Biochemist: A lone tryptophan sits on a loop at this site, alongside helices rich in aspartate and lysine. The target is a DUF4142 domain-containing protein from Hymenobacter, and the binder is a nanobody.

Target sequence: MLSSSYRTVALWGSLLALAAACSPEQSQKDPVAEAQFQNEKRIGDENVTKKQERDAEFMVEAASDGLLEVELGRLAQQKATQPAVKNFGQHMATQHAEANAALKTLAEQKGLVLPASLGRDQQETYRKLSGLTGSQFDKAYMDLMVDDHKKDVDEFEDMSEDAYDGDIRGFAAKYAPVLKQHLEMAEQVNDQVEKLP

Starting nanobody: EVQLVESGGGLVQPGGSLRLSCAASGYRFERYDFGWYRQAPGKGREFVAAIDSNGGTDYADSVKGRFTISRDNSKNTVYLQMNSLRAEDTAVYYCAAGHEYRPKFDYWGQGTQVTVSS

Predicted structure:
Amino acid sequence: MLSSSYRTVALWGSLLALAAACSPEQSQKDPVAEAQFQNEKRIGDENVTKKQERDAEFMVEAASDGLLEVELGRLAQQKATQPAVKNFGQHMATQHAEANAALKTLAEQKGLVLPASLGRDQQETYRKLSGLTGSQFDKAYMDLMVDDHKKDVDEFEDMSEDAYDGDIRGFAAKYAPVLKQHLEMAEQVNDQVEKLP
Amino acid sequence: EVQLVESGGGLVQPGGSLRLSCAASGYRFERYDFGWYRQAPGKGREFVAAIDSNGGTDYADSVKGRFTISRDNSKNTVYLQMNSLRAEDTAVYYCAAGHEYRPKFDYWGQGTQVTVSS
């Protein structure tokens, strides 16, 4: 089923097209949009560069992705039928929680606001996976985990070189290889679950 | 990664037709929802049409009955058939993709220009 969020524009790699998603009213109802709004307001007041805006976007995206990875990892521990998927879920919940704590500390040092809970879109993702049973859950979870980690690896590798702030660049460099290991694990487990009825 | 390349844009007269294509490469095409968006000069990007992994579709009111989105999983391609084109359809058209379990599109093409003028 198509989500209503596709009717609003979210631009990746561009700062100029967040207007509908970042309205003050919508940002107050969505923790991700609220964090983006507050960071954009602060950055604009300091007359700073596009690179600093990209840094803040990266931090918010990394935080929201990490929150979802923890929640889905816990869900997989409970719902998955395959031991390999349960073990992968446990690994995701543990390692992303550690990364989330490091990210939170960094954001505080930089005066950046991070979402404290799942955004609206991520709550919908959680609900969709929660509604699956049997091997359908295992397949959907692992397929999504491969997709999410491919995206995350690319973003962390890019930011390990391109982030304006040196500490944000260092955070990306530290965790890019961790995300690559997660991706390799996800691909191996996904190959197994694709064969399930 | 998922990469999206649009084609098929061009100059057309009012009342004419164009068919846009979006070639997708990368991970599991059949697991993605796709959409078409457009952006006219000086305006925000707006939703045009979407198609989910099961073939379900949705359209902006301004294009219903004139535009048709479709997908061919065997060719990893999404289409937008645009009929009865009007001057207000002039825009850069973007293909977008997102995993079927995420409610928004994370991957975007570079766009193809559609110009409707006499």

Structural biologist: All the structures and effects on binding here come from computation, not measurement. Numbering runs sequentially along each chain, with no antibody scheme. Each trial alters the best design so far, the template, and is judged against it.

Biochemist: What does Y101L/Y107R do in CDR3? Tyr101 lies against the target's Lys128, Leu129, Leu132 and Ala140, and Tyr107 hydrogen-bonds to its Asp147.

Structural biologist: It is expected to make little difference, so the template stays. Leu101 trades target Leu132 for Leu144, and Arg107 forms a salt bridge with Asp147. Their separate effects can't be told from this pair.

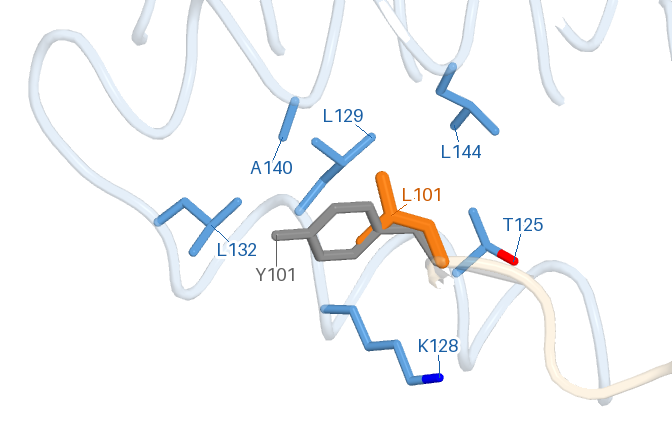
Y101L near target Lys128, Leu129, Leu132 and Leu144, with the old side chain gray, the new one orange and target residues blue. Only one of the repeated predictions is pictured each time, with dashes for its possible hydrogen bonds; the text counts only contacts that most of the models share.

Biochemist: And Y32L/Y101F? Tyr101 has those same contacts, while Tyr32 in CDR1 hydrogen-bonds to target Asp147.

Structural biologist: That is expected to hurt badly. The nanobody no longer has a reliable placement, so I can't describe new contacts or blame either substitution alone.

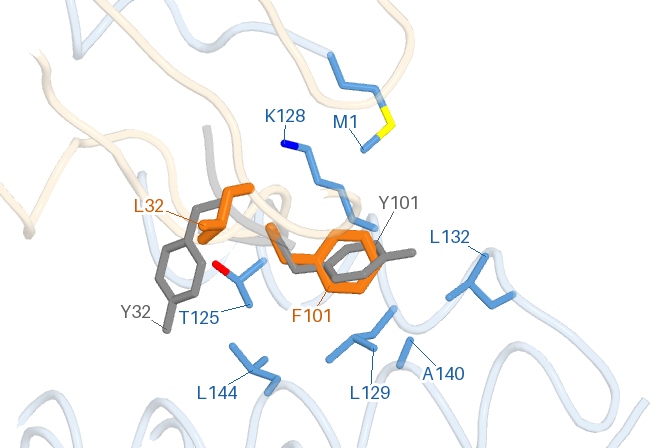
Y101F and Y32L, with target Thr125, Lys128, Leu129 and Leu144.

Biochemist: What about A50I/F105V? Ala50 in CDR2 touches the target's Leu2 and Tyr6, and Phe105 in CDR3 also meets Tyr6.

Structural biologist: The pair is expected to hurt. The nanobody shifts, Ile50 meets target Thr8, and Val105 has no lasting partner. The changes in bulk may disturb the fit against the target's N-terminal stretch.

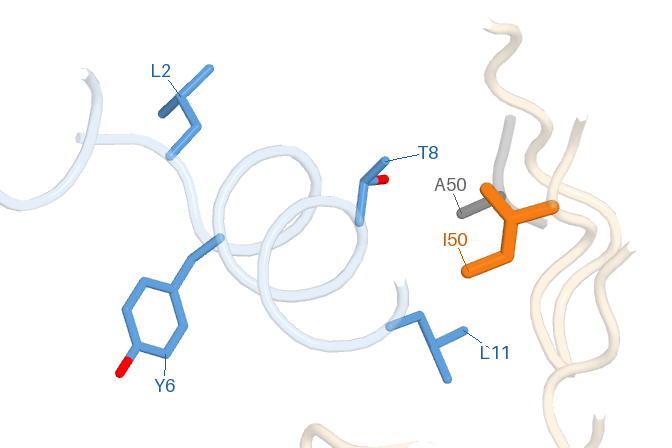
A50I among target Leu2, Tyr6, Thr8 and Leu11.

Biochemist: How does R31H/G98K/P103L fare? Arg31 in CDR1 rests on target Asp143. In CDR3, Gly98 has no steady partner, while Pro103 touches target Asp121 and Glu124 and makes backbone hydrogen bonds to Ser3 and Ser5.

Structural biologist: These are expected to help, and all three enter the template. His31 hydrogen-bonds to Asp143, and Leu103 keeps the packing while its backbone bonds to Asp121. Those bonds may outweigh placing Lys98 near the like charge of target Lys128, though no substitution can be credited alone.

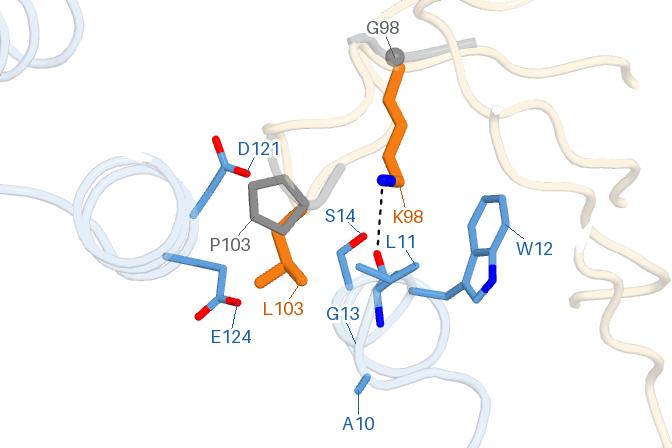
P103L and G98K, with target Trp12, Asp121 and Glu124.

Biochemist: What of D106T/Y107F? Both old CDR3 residues touch target Lys151, and Tyr107 still bonds to Asp147.

Structural biologist: This trial is expected to hurt a great deal. Thr106 keeps its contact, but Phe107 only grazes Asp147, and the binder's Tyr27 loses its hold on target Asp143 and Asp147. Losing the tyrosine hydroxyl could be responsible, as could removing a negative charge beside Lys151.

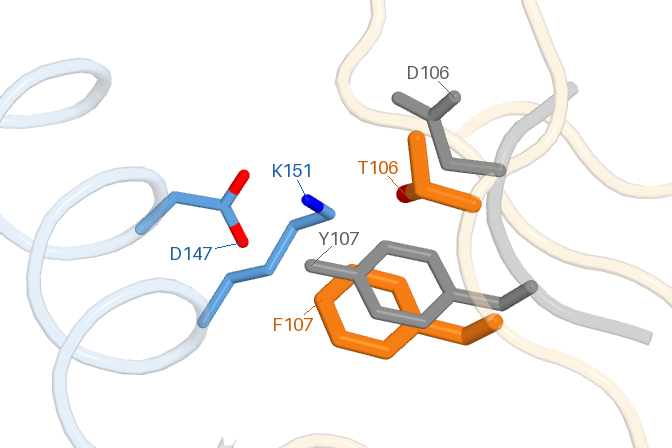
Y107F and D106T beside target Asp147 and Lys151.

Biochemist: Take Y32N/K98I/R102I. Tyr32 bonds to target Asp147, Lys98 sits near target Lys128, and Arg102 in CDR3 forms salt bridges with target Asp121 and Asp148.

Structural biologist: They are expected to hurt severely, and no dependable binding position emerges. Isoleucine cannot replace arginine's pairing with the acids, which is one plausible cause among three changes.

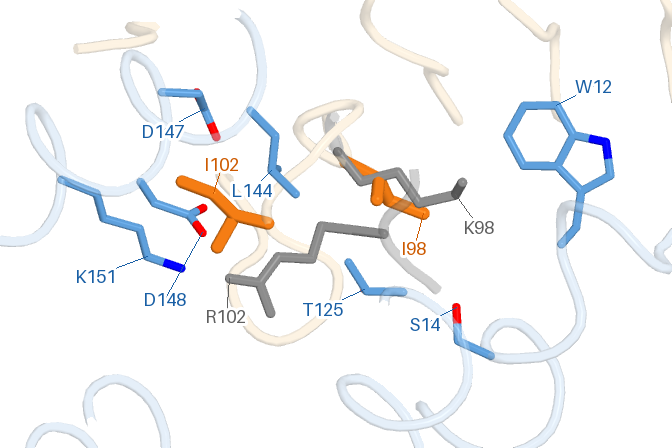
R102I and K98I laid onto the template's pose, with target Leu144, Asp147 and Asp148.

Biochemist: And F105Y alone? In this template, Phe105 has no persistent target contact.

Structural biologist: Essentially no change is expected, so phenylalanine stays. Tyr105 just brushes target Tyr6, and its hydroxyl seems to find nothing useful to do.

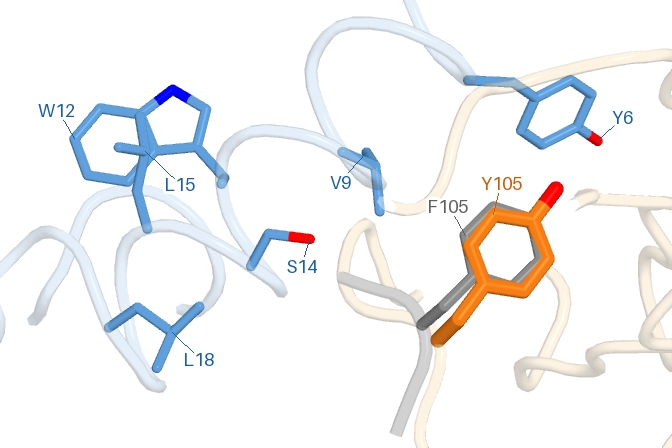
F105Y with target Tyr6, Val9 and Trp12.

Biochemist: What happens with D33N/D52N/D106E? Asp33 in CDR1 and Asp52 in CDR2 lack steady partners, while Asp106 leans on target Lys151.

Structural biologist: The combination is expected to hurt. Neither asparagine engages, the nanobody moves, and its Tyr107 leaves Lys151. Glu106 forms a salt bridge with that lysine but also approaches target Glu61 and Asp121, so repulsion may outweigh the gain.

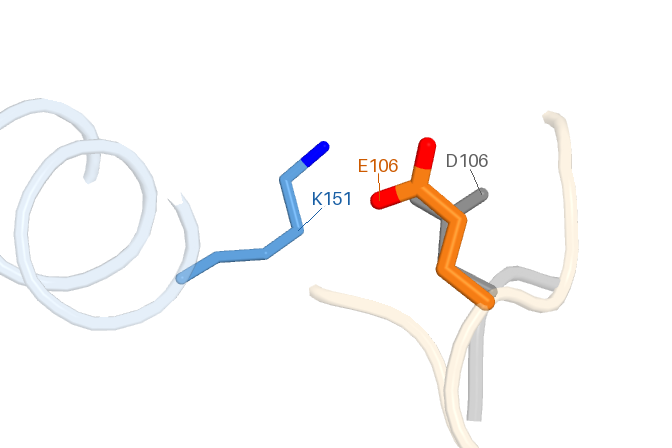
D106E beside target Lys151.

Biochemist: How about Y27R/R102F? Tyr27 in CDR1 hydrogen-bonds to target Asp143 and Asn190 and lies along Val146, Asp147 and Lys150. Arg102 pairs with target Asp121 and Asp148.

Structural biologist: It is expected to hurt greatly, leaving the complex too uncertain to read contacts from. Again a hydrophobic residue replaces Arg102 in acidic surroundings, although Arg27 may share the blame.

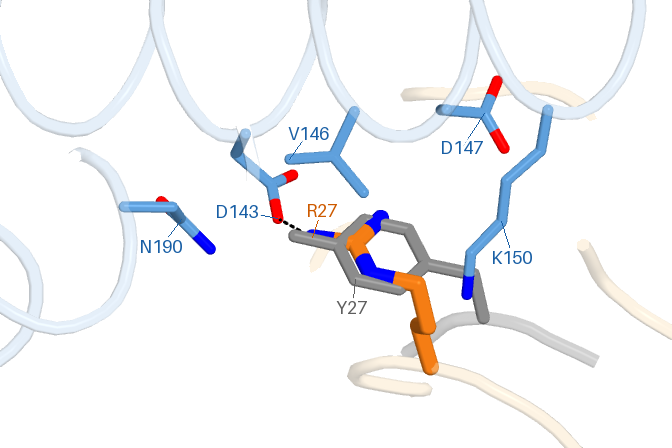
Y27R with target Asp143, Val146, Lys150 and Asn190.

Biochemist: What does Y107R do by itself? Tyr107 bonds to target Asp147 and touches Lys151.

Structural biologist: This substitution is expected to help, and it joins the template. Arg107 forms a salt bridge with Asp147, hydrogen-bonds to that residue's backbone and still touches Lys151. A long, positive donor probably suits this acid better than a hydroxyl does. The first trial showed no gain, but it included Y101L and used a different template.

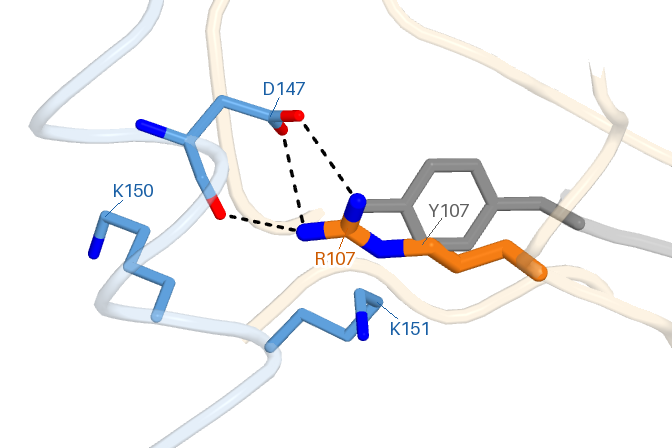
Y107R beside target Asp147, Lys150 and Lys151.

Biochemist: Consider D58P/L103V/R107A. Asp58 in CDR2 bonds to target Tyr6 and pairs with Arg7, Leu103 meets target Asp121 and Glu124, and Arg107 holds target Asp147.

Structural biologist: Together they are expected to hurt. The nanobody shifts, Pro58 and Ala107 lose their partners, and Val103 keeps the packing. The lost salt bridges are a likely cost, though I can't apportion it.

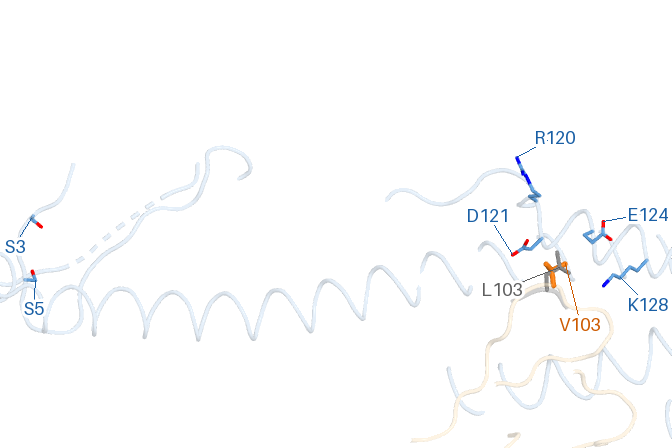
L103V with target Arg120, Asp121 and Glu124.

Biochemist: And Y27F/Y32M? These CDR1 tyrosines hydrogen-bond to the target, Tyr27 to Asp143 and Asn190, and Tyr32 to Asp147.

Structural biologist: The pair is expected to help, and the template takes both. Phe27 only skims Asp147, while Met32 rests against it. The binder's Val2 now touches target Lys150, and new backbone hydrogen bonds join Val2 to target Asp154 and the binder's Gly26 to Lys150. Those neighboring contacts may more than repay the lost tyrosine bonds.

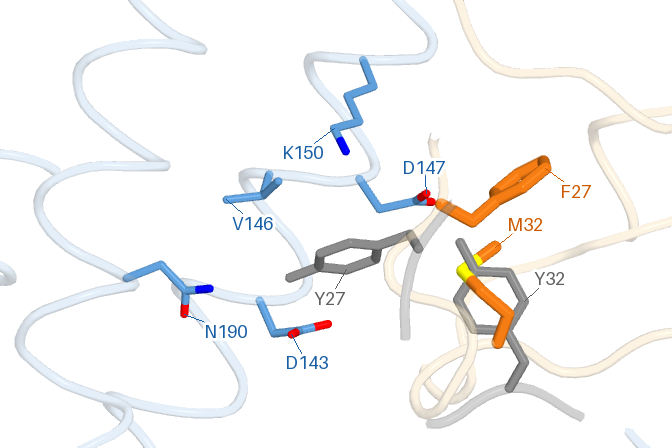
Y27F and Y32M with target Asp143, Asp147, Lys150 and Asn190.

Biochemist: What about R28Y/D106R/R107T? Arg28 in CDR1 pairs with target Asp143 and Glu194, Asp106 touches target Lys151, and Arg107 pairs with target Asp147.

Structural biologist: That set is expected to hurt sharply, with no convincing docked arrangement. It removes two arginines that face acids and puts one where a target lysine was the neighbor, so mismatched charge is a reasonable guess.

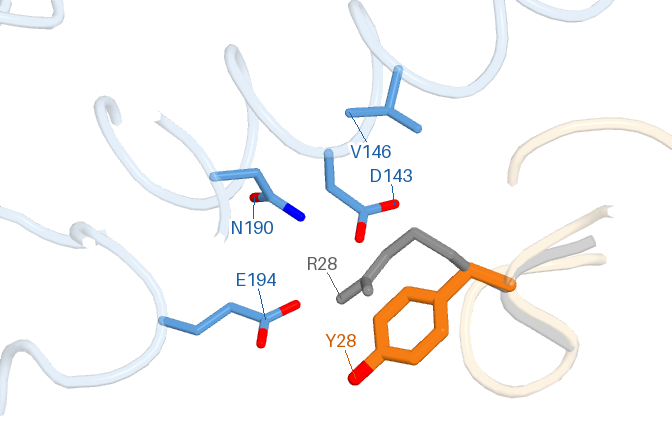
R28Y laid onto the template's pose, with target Asp143, Val146, Asn190 and Glu194.

Biochemist: How does Y101L/L103P do? Tyr101 covers the target patch around Leu129 and Leu132, and Leu103 touches target Glu124 and bonds through its backbone to Asp121.

Structural biologist: It is expected neither to help nor to hurt, so the template stands. Leu101 again reaches target Leu144, Pro103 moves its backbone bond to target Ser5, and the binder's His31 loses its bond to Asp143. Largely preserved packing may explain the tolerance.

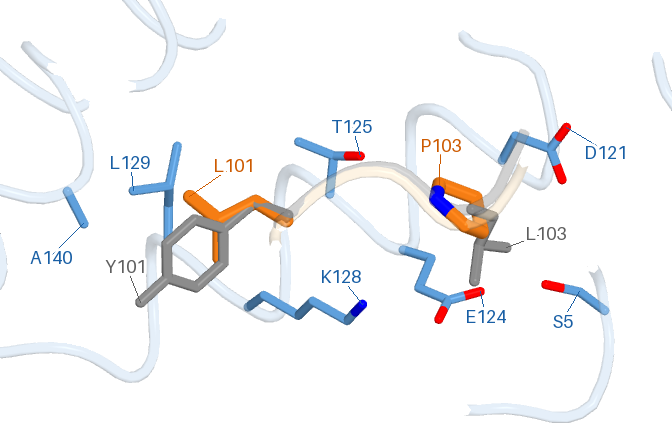
Y101L and L103P with target Ser5, Asp121, Lys128 and Leu129.

Biochemist: And H31R/G56S/L103P? His31 bonds to target Asp143, Gly56 in CDR2 has no regular contact, and Leu103 sits against target Asp121 and Glu124.

Structural biologist: This one is expected to hurt. Arg31 touches Asp143 without the hydrogen bond, Ser56 grazes target Leu2, and Pro103 bonds to target Ser5. The binder's Val2 also loses target Lys150 and Asp154. Since proline was tolerated alongside Y101L, the other substitutions may matter more.

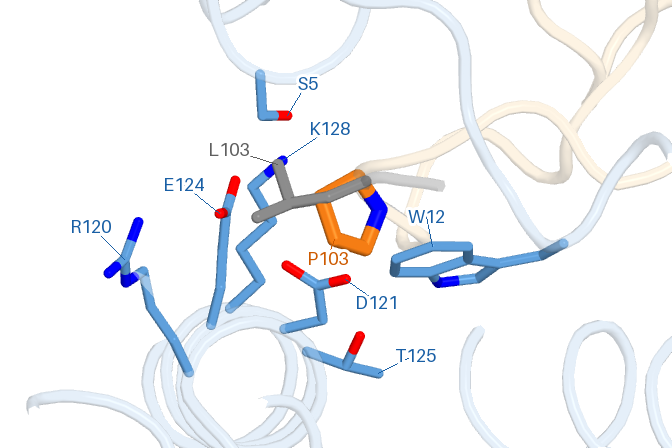
L103P with target Ser5, Asp121 and Glu124.

Biochemist: Which design comes out best overall?

Structural biologist: The template carrying Y27F/R31H/Y32M/G98K/P103L/Y107R. It is predicted to bind far better than the start, with a confidently modelled interface.

Final sequence: EVQLVESGGGLVQPGGSLRLSCAASGFRFEHMDFGWYRQAPGKGREFVAAIDSNGGTDYADSVKGRFTISRDNSKNTVYLQMNSLRAEDTAVYYCAAKHEYRLKFDRWGQGTQVTVSS

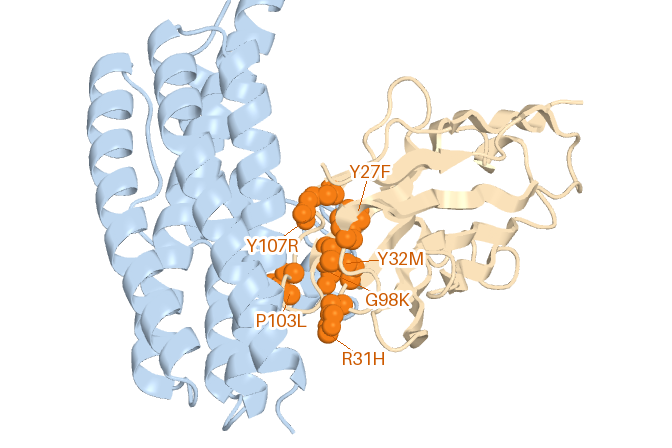
The whole final complex, with the target pale blue, the binder pale orange and side chains that differ from the start as orange spheres.

Biochemist: So what does this target want from a binder?

Structural biologist: The predictions favor positive charges and hydrogen-bond donors facing its acids. Arg107 against target Asp147 has the clearest support, because it helps as a single substitution. Arg28 pairs with target Asp143 and Glu194, Arg102 now pairs with target Asp65 and Asp121, and His31 and His99 both bond to target Asp143.

They also favor a bulky residue at binder position 101, tyrosine or apparently leucine, over the patch around target Leu129. Leucine or proline fits at 103. Phe27 and Met32 are favored as a pair, along with nearby backbone bonds to target Lys150 and Asp154.

They disfavor hydrophobic replacements for Arg102, residues at 107 that cannot bond to Asp147, and replacing Asp106 beside target Lys151. Those warnings all come from combined substitutions, so each is less certain than the case for Arg107.